The target is bacterial holo-[acyl-carrier-protein] synthase.

Target sequence: MIFGIGVDIVKISRIKNMKSCDKFAKKILSDKELSNFNELDENSKISYLSKQFAAKEAFSKAFGTGISGDVRLKEIRILRNENGKPYMHAGKVLKKHMDNLGIREAHVSLSDEDNYVIAYALLER

Starting antibody Fv, numbered sequentially along each chain: VH: EVQLVESGGGLVQPGGSLKLSCAASGFTFSDYGMNWVRQAPGKGLEWVARINSKSKNYDTYYADSVKDRFTISRDDSKNTAYLQMNNLKTEDTAVYYCARDDDSDSWDLAYWGQGTLVTVSS VL: QTVVTQEPSLTVSPGGTVTLTCGSSTGAIDLFDYVNWVQQKPGQAPRGLIGSDYGRFSGTPARFSGSLLGGKAALTLSGVQPEDEAEYYCLLELPNGAVFGGGTKLTVL

Folding the sequences together gives this model.
């Protein structure tokens, strides 16, 4: 049973043209995601950050609440398995929120083109 | 425990000079940016100056109201930040707080000292 | 010259919910802007409350939450306690500095 869906599209140049993408990364990434980000070269940093932001925004829309104390971008962790497939791993606060709403599963898909990233998020009860 | 202790406040005449100190303990001082914030009697908070961490090359920033009159500095070997205030004006009368960033790149003023009073009066 | 605007005062009953806002004269505040929140109780030094990532600093009660609301930064108190009576400031980061809002005096009665 679908609880909610969200879609977000990010123009990569918006991330590339920031004063500091490192500072934005620290704002939106969990410690694990930030560790991965810091090991990337500069072009890979922009691509990674664009994908993480799009996915986190898509999930925020799927929850229907926007950014709040329970639905923070750092709590929406977008990780990759050994095959590179993205998945969402909720932080402790967000996991409790999902349990209260009866949300049992989360799905994410990412696609990118030269200048854009699109993310699709789905939450199931 | 993070601690910040301001000192060096006092009474000074207009046109005078004063140097404030902020002694820090409980953290690796060189990893964090340091800020001065002031509060005139009965007024709100005003950000005054910032000096970045070692990793950000100690870059400095100033409010327009104090630019060219105040100089922020730090001595990481002494765990101390400083505010040199020159050509003081009566509108500089305030309690001066030092505040530490939450992390090396943030301007999130997480930790504050108790403040030191500067009075500029003839 | 950027002006940051907060409600001058707000009143809330104990146990009530109140939202404080922080707006910028230069345009709507969004995720690309950096705003943090500071609490100052009467006769005390300020303390950090909510970071620019909308997270609570260590020691901030769970009843405080940060968010974006209608192009402004927002601080919401749910289940307000008498000890929350204080002045609340937002700090907006600028390219070469930062600016505080005028502060909101929260009265709990």
């Amino acid at each position: 049973m679908i609880f909610g869906i969200g879609v977000d599209i990010v123009k990569i140049s918006r991330i590339k043209n920031m004063k500091s993408c490192d500072k934005f990364a620290k704002k939106i990434l969990s410690d694990k995601e930030l560790s991965n980000f810091n090991e990337l070269d500069e072009n890979s940093k922009i691509s990674y950050l664009s994908k993480q932001f799009a996915a986190k925004e898509a999930f925020s829309k799927a929850f229907g609440t926007g950014i709040s104390g329970d639905v923070r971008l750092k709590e929406i962790r977008i990780l990759r398995n050994e095959n590179g497939k993205p998945y969402m791993h909720a932080g402790k606060v967000l996991k409790k929120h999902m349990d209260n709403l009866g949300i049992r599963e989360a799905h994410v898909s990412l696609s990118d083109e030269d200048n854009y990233v699109i993310a699709y998020a789905l939450l199931e009860r | 425990e993070v601690q910040l202790v301001e000192s060096g406040g006092g009474l000074v005449q207009p046109g005078g000079s004063l140097k404030l100190s902020c002694a820090a303990s409980g953290f690796t001082f060189s990893d964090y940016g340091m800020n001065w914030v002031r509060q005139a009697p009965g007024k709100g908070l005003e950000w005054v100056a910032r000096i970045n961490s070692k990793s950000k090359n100690y870059d400095t920033y100033y409010a327009d109201s104090v630019k060219d009159r105040f100089t922020i500095s730090r001595d990481d070997s002494k765990n101390t930040a400083y505010l040199q205030m020159n050509n003081l004006k009566t509108e500089d009368t305030a309690v001066y707080y030092c505040a530490r960033d939450d992390d090396s790149d943030s301007w999130d003023l997480a930790y504050w000292g108790q403040g030191t009073l500067v009075t500029v009066s003839s | 010259q950027t002006v940051v605007t907060q409600e001058p005062s707000l009143t809330v009953s104990p146990g009530g919910t109140v939202t404080l806002t922080c707006g910028s004269s230069t345009g709507a505040i969004d995720l690309f802007d950096y705003v943090n929140w500071v609490q100052q109780k009467p006769g005390q030094a300020p303390r950090g409350l909510i970071g620019s990532d909308y997270g609570r600093f260590s020691g901030t009660p769970a009843r405080f939450s940060g968010s974006l609301l209608g192009g402004k930064a927002a601080l919401t108190l749910s289940g307000v306690q008498p000890e929350d009576e204080a002045e609340y400031y937002c700090l907006l980061e600028l390219p070469n500095g930062a600016v505080f809002g005028g502060g909101t005096k929260l009265t709990v009665l």

All structures and binding outcomes described here are computed predictions, not experimental measurements.

## Round 1: light 53

Light Asp53→Phe replaces an aspartate that lies against target Lys27 and forms a salt bridge with target Lys74. The replacement is predicted to impair binding severely, and the starting design remains the reference. No reliable pose emerges, probably because a bulky, uncharged ring cannot pair with the lysines as a carboxylate can.

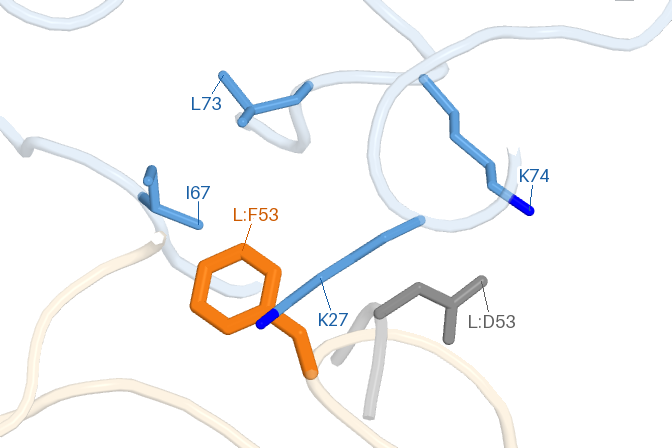
Light Asp53→Phe, with the old side chain in gray, the new in orange, and target Lys27, Ile67, Leu73 and Lys74 in blue. In every panel, a dashed line is a polar contact in that particular model; the text goes by what most predictions agree on, which may be fewer bonds.

## Round 2: light 54

Light Tyr54→Met exchanges a ring that rests on target Lys27. By the model, the variant is more likely to bind, and it becomes the reference. Methionine meets target Ile67 instead, while light Phe32 gains contact with target Ile15 and light Ser67 with target Ser68. A flexible side chain may let the surrounding loops settle closer.

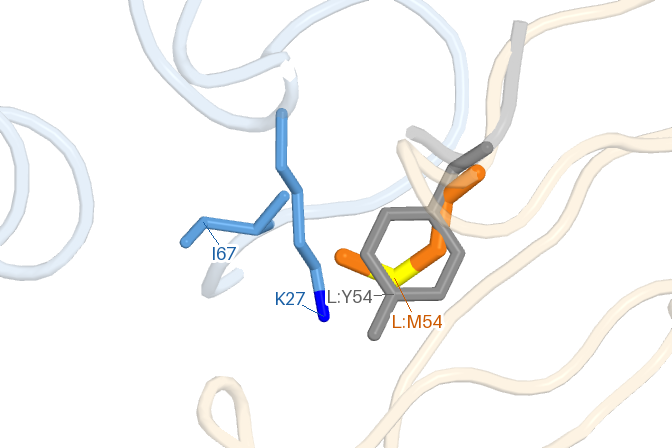
Light Tyr54→Met beside target Lys27 and Ile67.

## Round 3: light 32

Light Phe32→Leu alters a residue nestled among target Arg14, Ile15, Met18, Phe24 and Phe53. Predicted binding is essentially unchanged, so the reference keeps phenylalanine. Leucine retains Arg14, Met18 and Phe24, although light Asp53 stops packing against target Lys74. A smaller hydrophobic group apparently covers enough of this patch.

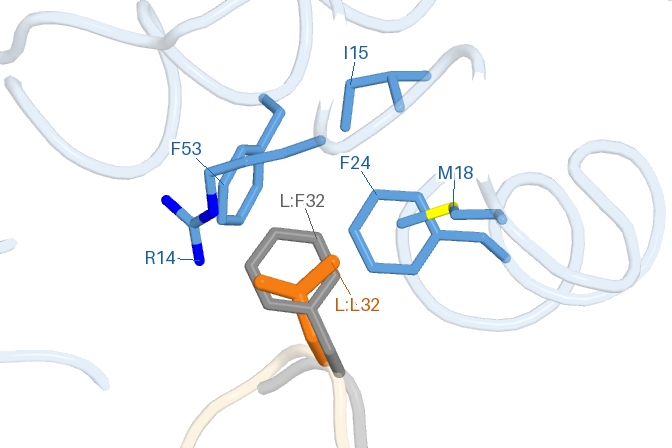
Light Phe32→Leu among target Arg14, Ile15, Met18, Phe24 and Phe53.

## Round 4: light 31

Light Leu31→Val shortens a residue that touches target Phe53, Ile67 and Leu73 and makes a backbone hydrogen bond to target Lys27. The replacement is computed to be favorable and is carried forward. Valine keeps only the hydrogen bond and Phe53, and light Phe32 loses target Ile15. These reduced contacts do not explain the gain.

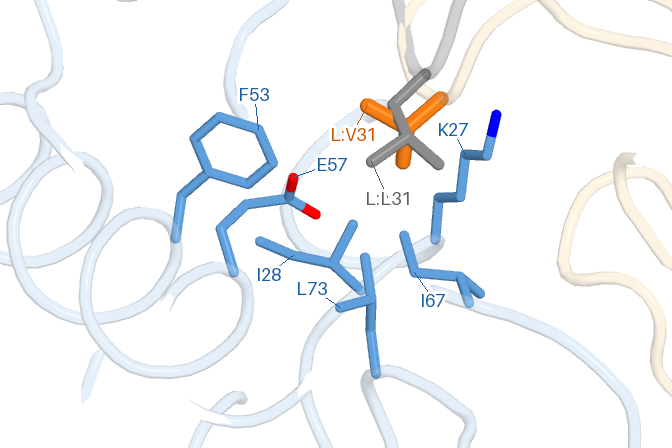
Light Leu31→Val with target Lys27, Phe53, Ile67 and Leu73.

## Round 5: light 32

Light Phe32→Gly removes the side chain covering target Arg14, Met18, Phe24 and Phe53. The model finds this variant far less likely to bind, and it is dropped. No dependable pose is obtained. Since leucine is tolerated, the likely cause is lost hydrophobic bulk, perhaps compounded by a looser backbone.

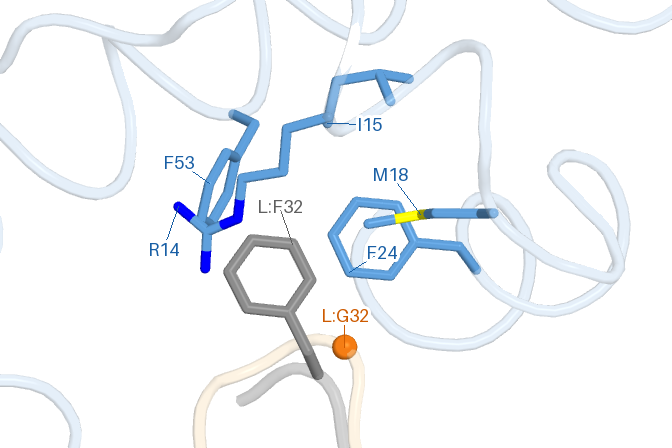
Light Phe32→Gly facing target Arg14, Met18, Phe24 and Phe53.

## Round 6: light 54

Light Met54→Glu puts a charge where methionine now only grazes target Ile67 and Arg72. This is predicted to impair binding, and methionine stays. Glutamate forms a salt bridge with Arg72, and other polar contacts appear, but light Asp53 leaves target Lys74 to pair with target Lys27. That rearrangement may cost more than the new pairs return.

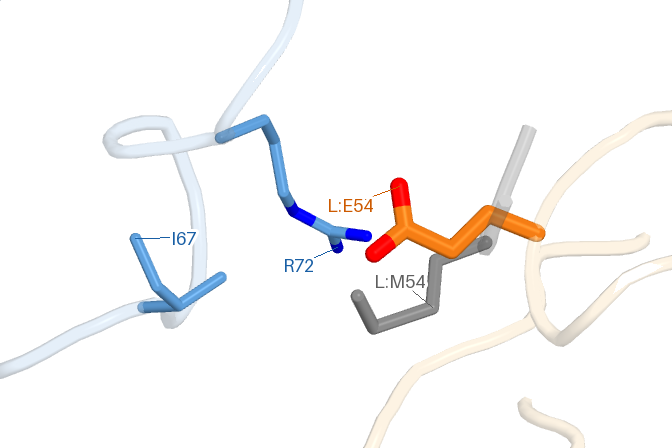
Light Met54→Glu near target Ile67 and Arg72.

## Round 7: light 34

Light Tyr34→Asp replaces a ring that lies against target Lys23 and Lys27 and hydrogen-bonds to the backbone of target Phe24. The computed effect is strongly unfavorable, and the reference stands. The antibody cannot be placed with confidence. Although its charge complements the lysines, aspartate presumably supplies neither the ring's surface nor its hydroxyl's bond.

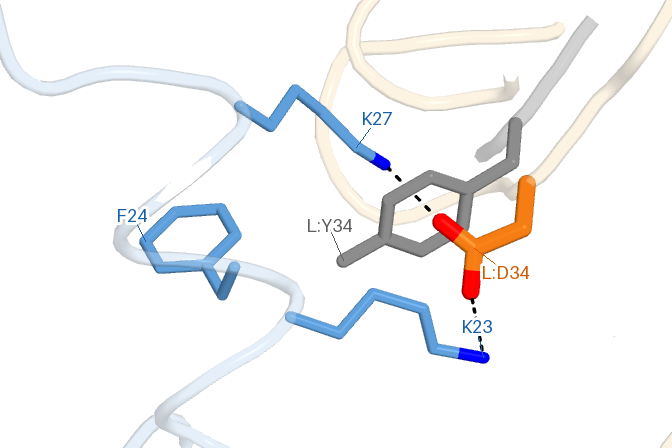
Light Tyr34→Asp with target Lys23, Phe24 and Lys27.

## Round 8: light 34

Light Tyr34→Glu substitutes a longer acid for the same tyrosine, at target Lys23, Phe24 and Lys27. Binding is again far less likely by the model, and tyrosine is retained. No trustworthy pose results, suggesting that extra reach does not compensate for the missing ring.

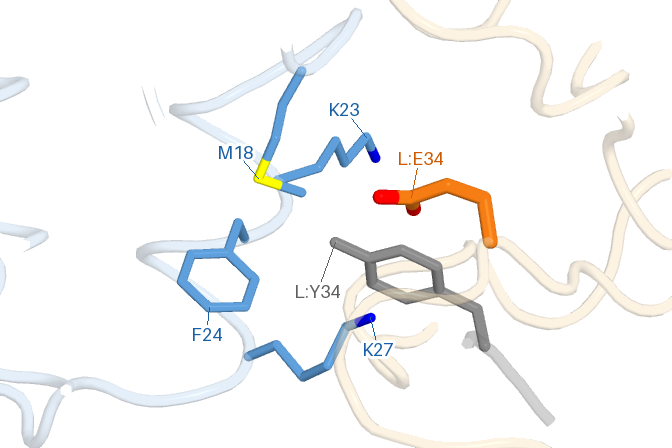
Light Tyr34→Glu with target Met18, Lys23, Phe24 and Lys27.

## Round 9: light 54

Light Met54→Asp places a short acid where methionine brushes target Ile67 and Arg72. The replacement is computed to be roughly neutral and is not adopted. Aspartate pairs with Arg72 and heavy Ser106 gains a backbone hydrogen bond to target Lys23, but light Asp30 loses its bridge to target Arg14. Unlike glutamate, it spares the pairing of light Asp53 with target Lys74, which may explain the difference.

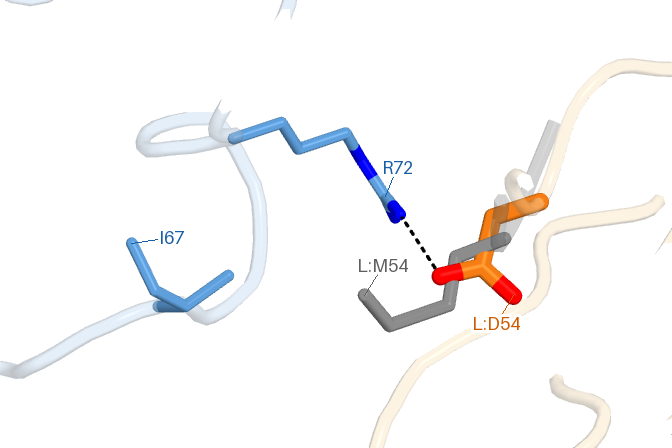
Light Met54→Asp near target Ile67 and Arg72.

## Round 10: light 34 and 95

Light Tyr34→Asp + Pro95→Ala changes both the tyrosine at target Lys23, Phe24 and Lys27 and a proline whose backbone hydrogen-bonds to target Lys19. Together they are predicted to impair binding greatly, and neither is kept.

In a shifted pose, aspartate bridges Lys23 and Lys27, and alanine preserves the backbone bond. However, the salt bridges from heavy Asp105 to target Lys26 and from light Asp30 to target Arg14 break, and heavy Asp105 approaches the like-charged target Asp22. Round 7 suggests that losing tyrosine is enough to account for the result.

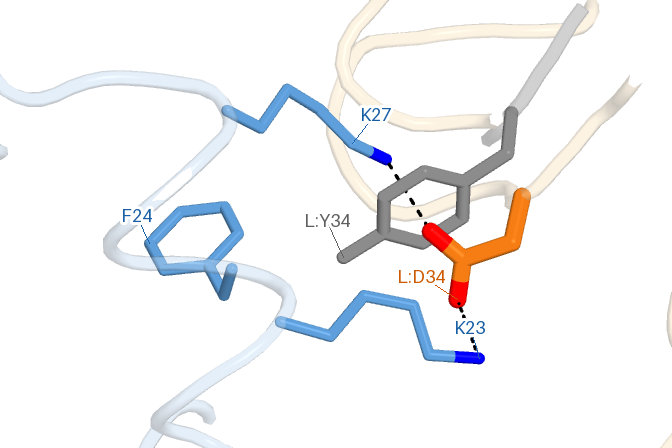
Light Tyr34→Asp in the paired variant, with target Lys23, Phe24 and Lys27.

## Round 11: light 32 and 53

Light Phe32→Glu + Asp53→Glu replaces the ring on target Arg14, Met18, Phe24 and Phe53 and lengthens the acid at target Lys27 and Lys74. The pair is computed to be unfavorable and is set aside. Light Glu32 bridges Arg14 and touches Phe24, light Glu53 keeps only Lys27, and light Gly66 gains a backbone bond with target Gly69. Lost hydrophobic packing and the broken Lys74 bridge could each contribute.

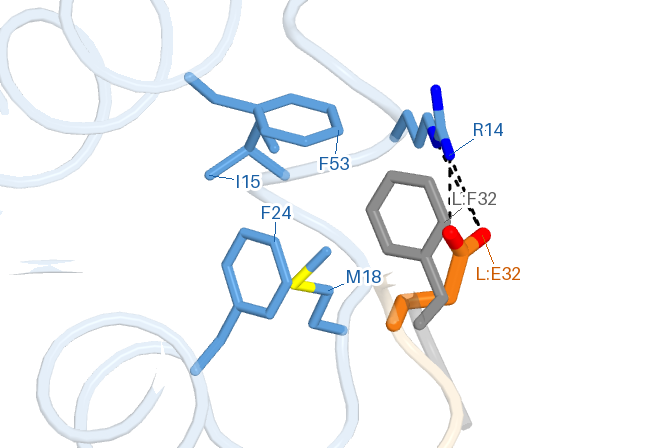
Light Phe32→Glu among target Arg14, Met18, Phe24 and Phe53.

## Round 12: heavy 107

Heavy Trp107→Ser shrinks a residue in marginal contact with target Lys23. By the model, the variant is less likely to bind, so tryptophan remains. Serine makes no persistent target contact. So small a contact change explains little; the tryptophan may instead support the antibody's own loops.

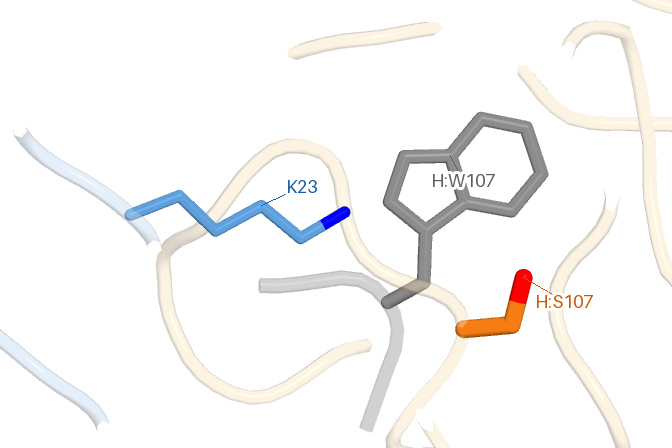
Heavy Trp107→Ser near target Lys23.

## Round 13: light 30 and 31

Light Asp30→Glu + Val31→Trp enlarges both the acid paired with target Arg14 and the valine contacting target Lys27 and Phe53. The combination is computed to be highly unfavorable and is discarded. No credible pose is found. Crowding by tryptophan would fit the preference for valine over leucine, but neither replacement is tested alone.

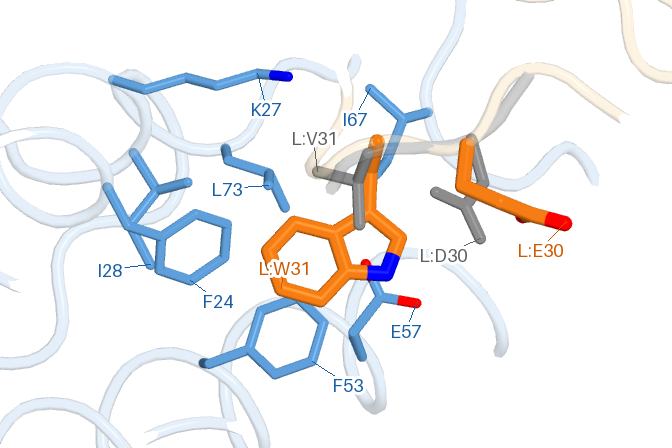
Light Asp30→Glu + Val31→Trp laid onto the reference pose, with target Lys27, Phe53, Ile67 and Leu73.

## Round 14: light 35 and 95

Light Val35→Leu + Pro95→Asp changes a valine without lasting target contact and the proline whose backbone bonds to target Lys19. The pair is predicted to improve binding and enters the reference. Leucine likewise stays off the target, and aspartate keeps the backbone bond. Elsewhere, target Arg72 gains a salt bridge from light Asp53 and packing from light Met54. Internal repacking or added negative charge near a basic surface may help, but their effects cannot be separated.

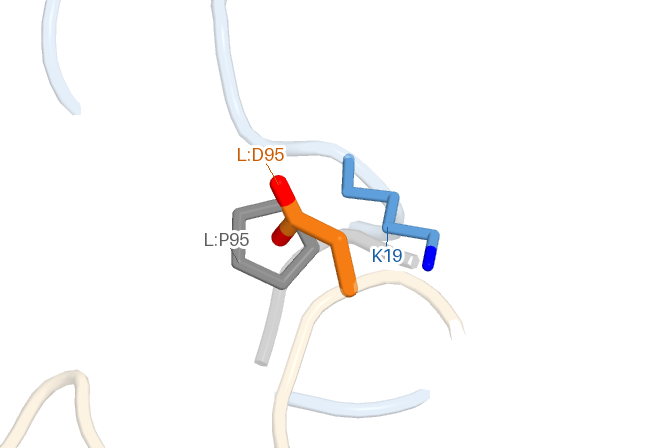
Light Pro95→Asp beside target Lys19.

## The resulting design

The best design carries light Leu31→Val + Val35→Leu + Tyr54→Met + Pro95→Asp. By the model, it is far more likely to bind than the start, and its interface is predicted with confidence.

Final sequence: VH: EVQLVESGGGLVQPGGSLKLSCAASGFTFSDYGMNWVRQAPGKGLEWVARINSKSKNYDTYYADSVKDRFTISRDDSKNTAYLQMNNLKTEDTAVYYCARDDDSDSWDLAYWGQGTLVTVSS VL: QTVVTQEPSLTVSPGGTVTLTCGSSTGAIDVFDYLNWVQQKPGQAPRGLIGSDMGRFSGTPARFSGSLLGGKAALTLSGVQPEDEAEYYCLLELDNGAVFGGGTKLTVL

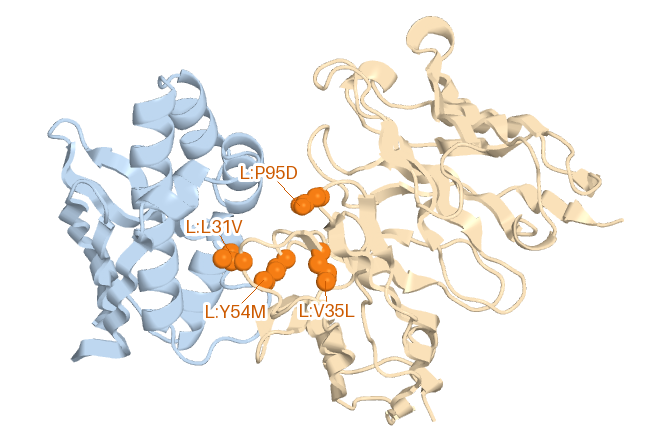
The final complex, with the target in pale blue, the antibody in pale orange and side chains that differ from the start as orange spheres.

The predictions favor a hydrophobic and aromatic center on the light chain: compact valine at 31 against target Phe53, phenylalanine or leucine at 32 against target Met18 and Phe24, and tyrosine at 34 against target Lys23 and Lys27. Around it, antibody acids meet target bases: light Asp30 with Arg14, light Asp53 with Arg72 and Lys74, light Glu93 with Lys23, and heavy Asp105 with Lys26. Methionine or aspartate suits light 54, light Leu35 and Asp95 are favored together, and heavy Trp107 is worth retaining.

The predictions disfavor glycine at light 32, phenylalanine at light 53, acids at light 34, glutamate at light 54 and probably bulk at light 31. Although this surface is basic, added negative charge is expected to help only where existing packing and salt bridges survive.